# Designing an antibody Fv against peanut thioredoxin

This site on peanut (Arachis) thioredoxin poses a mixed chemical problem. Exposed aromatic rings and prolines need nonpolar cover, while neighbouring acidic and basic side chains are costly to bury without partners. All structures and binding changes here come from computation, not from laboratory measurement.

Target: MCGTAITEINETQFNDTVLKANRSVLVEFVANWCGPCRLISPTMESLTQEYEDRLTVTKVDHDANPRLIEEYKVYELPTLIHFKNGQEVPESRRESAITKVKLKDYVDALLESISIS

Starting Fv: VH: QVQLVQSGGEVKKPGASVKVSCKASGYTYGSSRISWVRQAPGQGLEWMGWIFDASGYAKYAQKVQGRVSMTIDTHTSTANMELRSLRSDDTAVYYCAKLFFIAAGSPGSKLKLVWGQGTTVTVSS VL: DVVMTQSPLSLPVTLGQPASISCRSSQSLLKPDGYSYLSWFQQRPGQSPRRLIYKVSNRASGVPDRFSGSGSGTDFTLKISRVEAEDVGVYYCMQDSYSPYTFGGGTKVEIK

Numbering is sequential along each chain. Binder residues are marked VH or VL, and all others belong to the target. Each design modifies the reference, the best design so far.

Design 1. VH Phe101→Ile + VH Ser106→Gly alters CDR-H3, where the phenylalanine packs against Trp33, His62 and Leu77 and the serine grazes Pro36. For predicted binding, the pair is detrimental. The isoleucine keeps only Trp33, and the glycine has no lasting contact. A broad ring probably spans this patch better, though either substitution could be responsible.

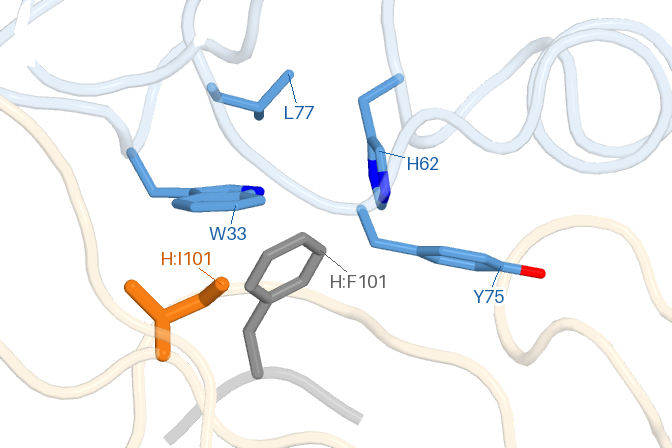
VH Phe101→Ile near Trp33, His62, Tyr75 and Leu77, with the old side chain gray, the new one orange and target residues blue. The close-ups each come from a single predicted structure, whose polar contacts are dashed; the text follows the consensus of the predictions, so the two can differ.

Design 2. VH Ser109→Pro replaces a CDR-H3 residue that only brushes Trp33, Tyr75, Glu76 and Leu77. Per the model, it probably boosts affinity, and this becomes the reference. The proline packs against Trp33, Cys34, Pro36 and Leu77 and forms a backbone hydrogen bond with Leu77. Its ring likely suits this nonpolar patch and may steady the loop.

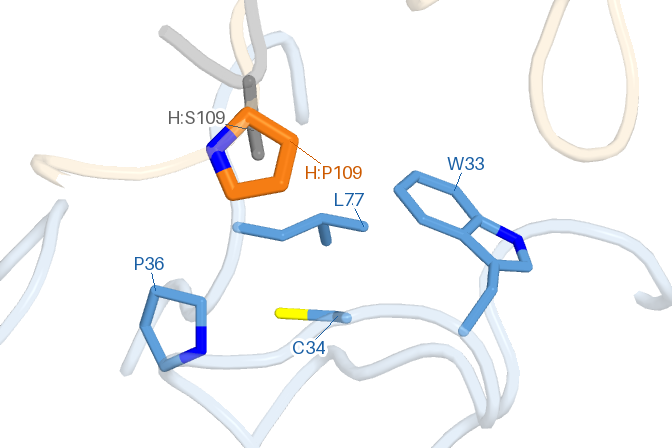
VH Ser109→Pro beside Trp33, Cys34, Pro36 and Leu77.

Design 3. In VH Gly30→Thr + VL Asp33→Gly, the original glycine (CDR-H1) skims Trp33 and Asp63, while the aspartate (CDR-L1) salt-bridges Arg93 but lies near the like-charged Glu88. This binder is predicted to be weaker than the reference. The threonine merely grazes Trp33, and VL Gly33 makes a backbone hydrogen bond with Glu91. The pose shifts and VH Ser31 loses Asp63, so the cost may be spread across the interface.

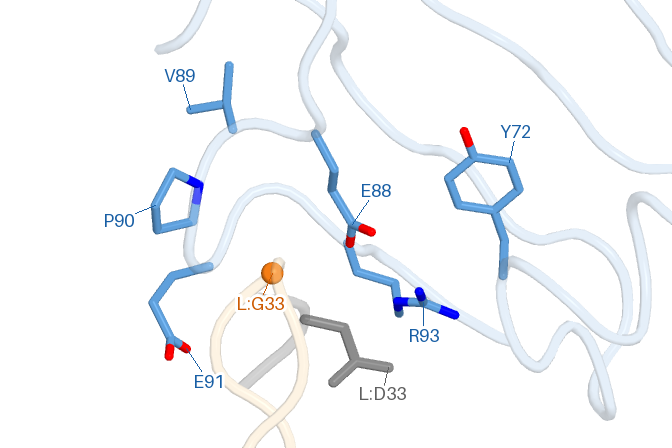
VL Asp33→Gly near Glu88, Glu91 and Arg93.

Design 4. VH Leu99→Pro changes the base of CDR-H3, where the leucine lightly touches Tyr75. The modelled grip loosens sharply. The proline makes no steady contact, VH Ser31 loses Asp63 and VH Ala104 leaves Trp33. So large a penalty at so slight a contact suggests that proline distorts the loop's foundation.

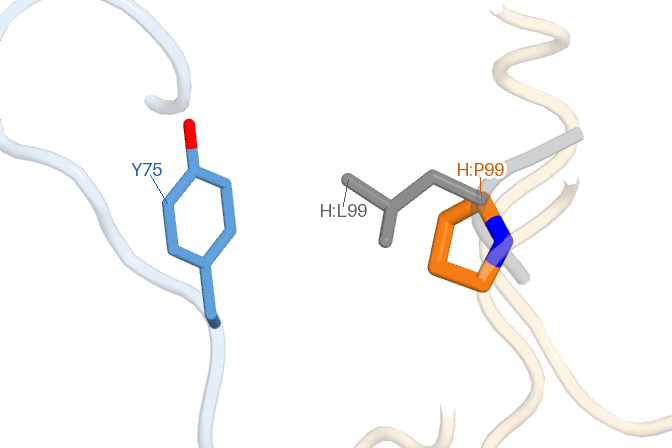
VH Leu99→Pro beside Tyr75.

Design 5. VH Phe52→Leu + VL Asp96→Pro replaces a CDR-H2 ring lying on Pro66 and a CDR-L3 aspartate bonded to Lys73 and Tyr75. The variant is predicted to bind more weakly than the reference. The leucine packs on Pro66 and Arg67, while the proline retains only a backbone hydrogen bond to Lys73. Lost polar bonds or a constrained loop could be the cause, but the substitutions cannot be separated.

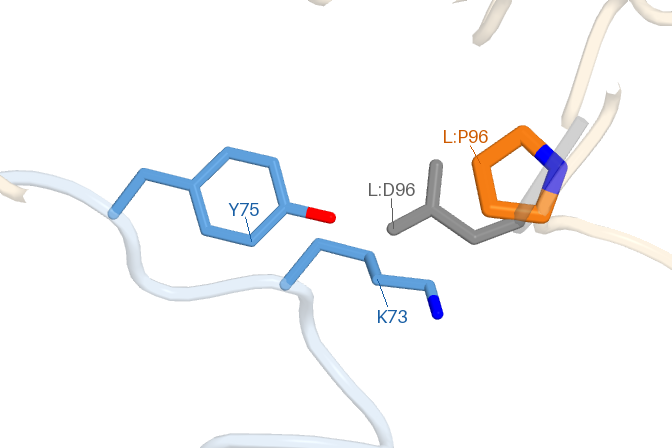
VL Asp96→Pro beside Lys73 and Tyr75.

Design 6. VH Pro109→Ser + VL Lys31→His removes the proline from the Trp33 patch and a CDR-L1 lysine that grazes Glu71. For computed binding, the combination is detrimental. The serine packs only on Trp33, and the histidine rests against Lys73. Losing the proline's contacts plausibly contributes, as design 2 suggests.

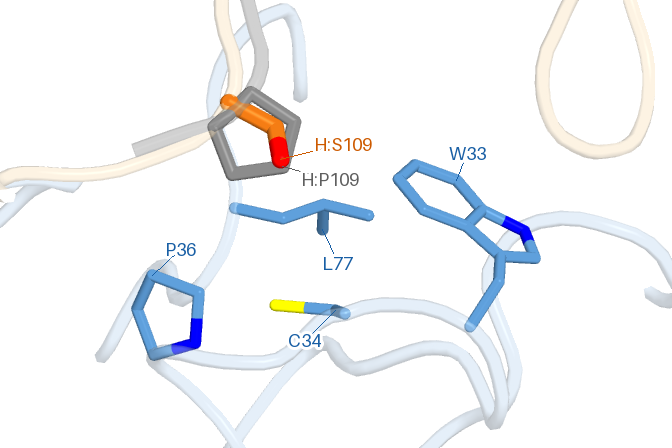
VH Pro109→Ser with Trp33, Cys34, Pro36 and Leu77.

Design 7. VL Lys31→Arg + VL Asp33→Ser changes the lysine beside Glu71 and the aspartate near Arg93 and Glu88. The model suggests higher affinity, making this the reference. The arginine hydrogen-bonds to the Glu71 backbone, the serine packs on Arg93, and VL Pro32 now meets Glu88 and Glu91. The new bonds and relief of charge repulsion may outweigh two lost salt bridges, those to Arg93 and from VL Asp96 to Lys73.

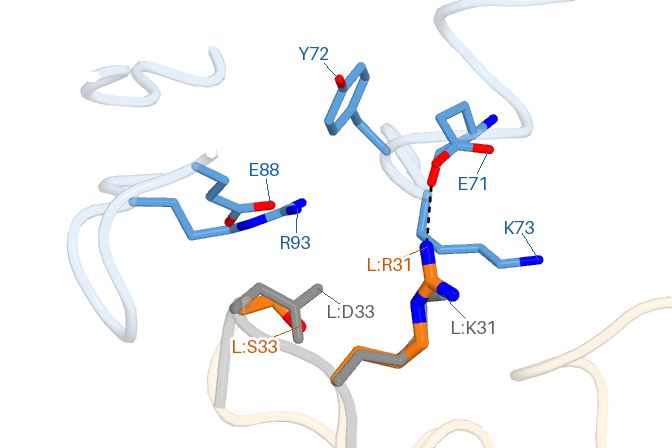
VL Lys31→Arg + VL Asp33→Ser among Glu71, Lys73, Glu88 and Arg93.

Design 8. VH Tyr29→Ser + VH Pro109→Ser removes two rings that pack on Trp33, one in CDR-H1 and one in CDR-H3. Predicted binding is about the same as the reference's. VH Ser29 scarcely reaches Trp33, but VH Ser109 makes a backbone hydrogen bond with Leu77, and VH Ser31 gains bonds to His62 and Asp63. These may compensate, so the proline's value seems to depend on context.

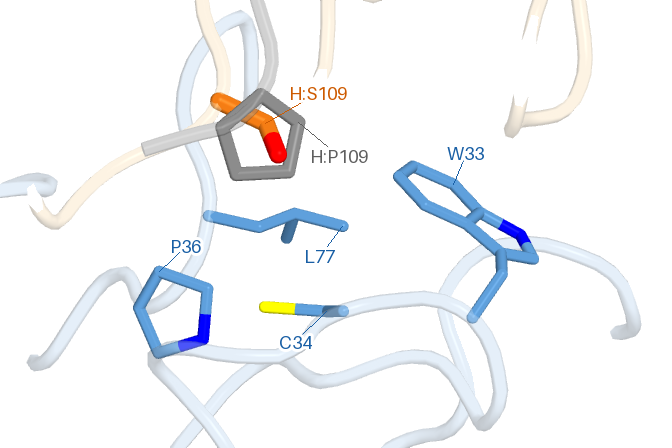
VH Pro109→Ser near Trp33, Cys34, Pro36 and Leu77.

Design 9. VH Leu111→Arg replaces a CDR-H3 leucine packed against Tyr75. The modelled grip neither tightens nor loosens. The arginine keeps that packing and hydrogen-bonds to His62 and the Tyr75 backbone. The cost of drawing its charge out of water may cancel those gains.

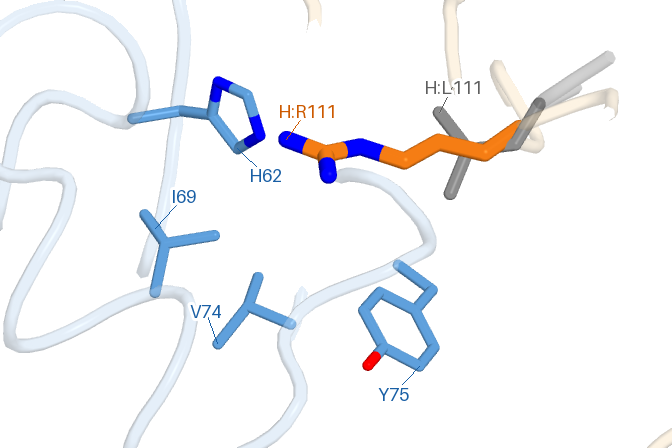
VH Leu111→Arg among His62, Ile69, Val74 and Tyr75.

Design 10. VH Tyr29→Arg + VL Tyr101→His changes one tyrosine lying on Trp33 and another, in CDR-L3, hydrogen-bonded to Glu70. The variant is expected to bind about as strongly as the reference. The arginine still packs on Trp33, while the histidine only brushes Glu70 and Lys73. The lost hydrogen bond apparently matters little.

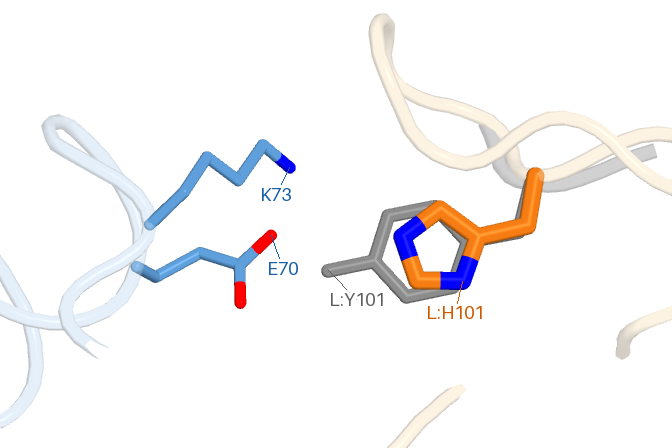
VL Tyr101→His beside Glu70 and Lys73.

Design 11. VL Ser99→Thr adds a methyl group to a CDR-L3 residue with no steady target contact. For predicted binding, it is neutral. The threonine just reaches Glu70, probably too lightly to count.

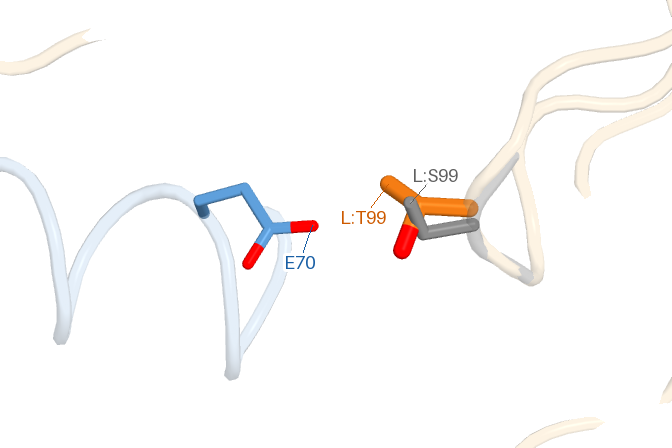
VL Ser99→Thr near Glu70.

Design 12. VL Gly34→Tyr + VL Tyr101→Leu replaces a CDR-L1 glycine that skims Glu91 and the tyrosine bonded to Glu70. Per the model, affinity probably does not change. The new tyrosine packs on Pro90 and Glu91, while the leucine loses touch with the target. Gain and loss may balance, or both may be small.

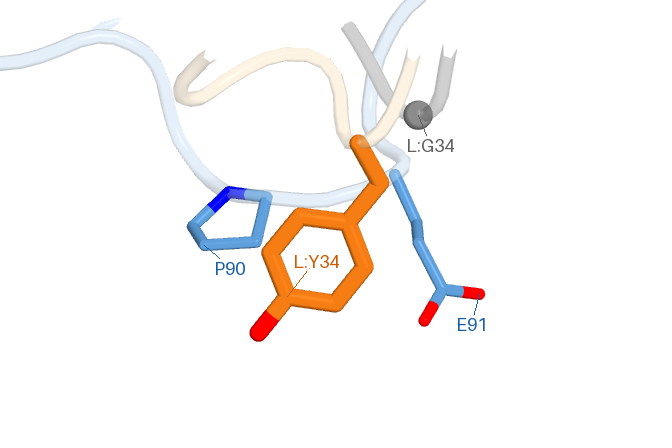
VL Gly34→Tyr beside Pro90 and Glu91.

Design 13. VH Ser55→Asn + VL Arg31→Ile changes a CDR-H2 serine resting on Pro66 and the arginine bonded to the Glu71 backbone. The binder is predicted to be weaker than the reference. The asparagine keeps Pro66, but the isoleucine only grazes Lys73. Its side chain cannot donate a hydrogen bond, which makes it the likelier cause.

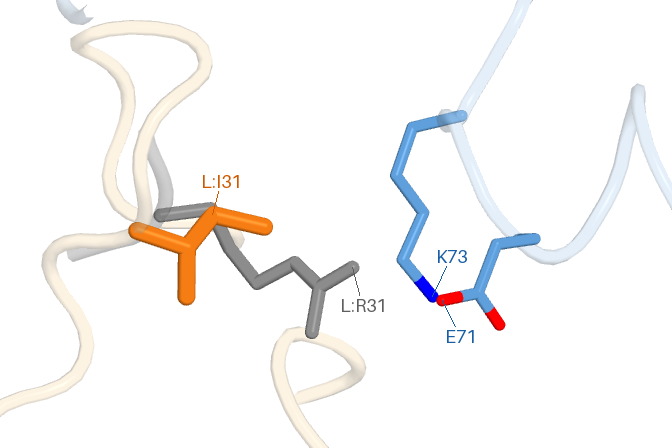
VL Arg31→Ile near Glu71 and Lys73.

Design 14. VH Leu111→Arg + VL Ser99→Thr combines the substitutions of designs 9 and 11, at the leucine on Tyr75 and the serine without a steady contact. The modelled grip tightens, and this becomes the reference. The arginine now has no lasting target contact, and the threonine barely reaches Glu70. Elsewhere, VH Arg33 gains a hydrogen bond to Tyr75 and VH Ala54 packs on Asp63. Each substitution was neutral alone and their own contacts do not explain the gain, so the effect may be indirect.

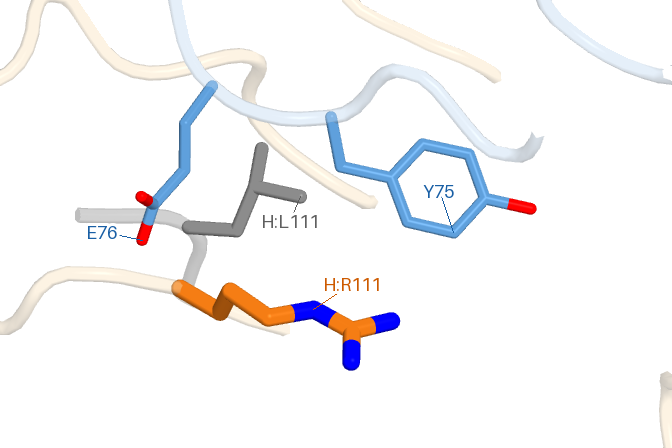
VH Leu111→Arg near Tyr75 and Glu76, with the old binder superimposed on the new pose.

Design 14 is the best overall, with a confidently modelled interface and far better predicted binding than the start. It carries VH Ser109→Pro + VH Leu111→Arg + VL Lys31→Arg + VL Asp33→Ser + VL Ser99→Thr.

Final Fv: VH: QVQLVQSGGEVKKPGASVKVSCKASGYTYGSSRISWVRQAPGQGLEWMGWIFDASGYAKYAQKVQGRVSMTIDTHTSTANMELRSLRSDDTAVYYCAKLFFIAAGSPGPKRKLVWGQGTTVTVSS VL: DVVMTQSPLSLPVTLGQPASISCRSSQSLLRPSGYSYLSWFQQRPGQSPRRLIYKVSNRASGVPDRFSGSGSGTDFTLKISRVEAEDVGVYYCMQDSYTPYTFGGGTKVEIK

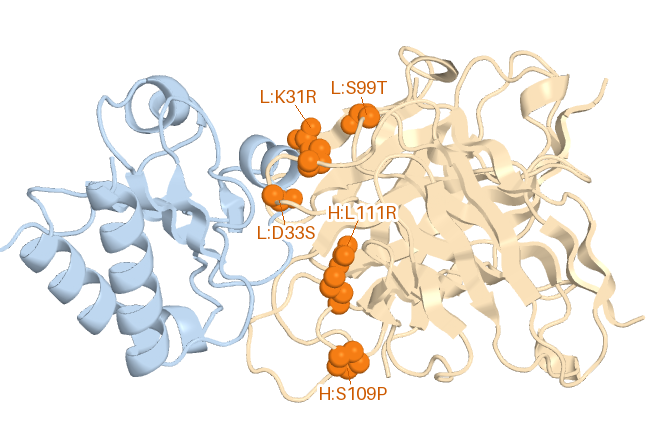
The whole final complex, with the target pale blue, the binder pale orange and side chains that differ from the start as orange spheres.

Against this target, the predictions favor aromatic cover at the centre, with VH Phe101 over Trp33, His62 and Tyr75, and VH Phe52 and VH Tyr57 on Pro66. CDR-H3 also supplies backbone hydrogen bonds, from VH Ile102 and VH Ala104 to the Tyr75–Leu77 stretch, so loop shape probably matters greatly. Proline can help at VH 109, although it is not a main contact in the final model.

Around the edge, the predictions favor matched polar groups: VH Arg33 against Glu70, VL Arg31 against Glu71, VL Asp96 bonded through backbone to Lys73, and a small neutral serine at VL 33 near Glu88. VH 29 and VL 101 appear tolerant. The clearest thing to avoid is proline at VH 99. Isoleucine at VH 101 or VL 31, glycine at VL 33 and proline at VL 96 are also suspect, though each was tested only alongside another substitution.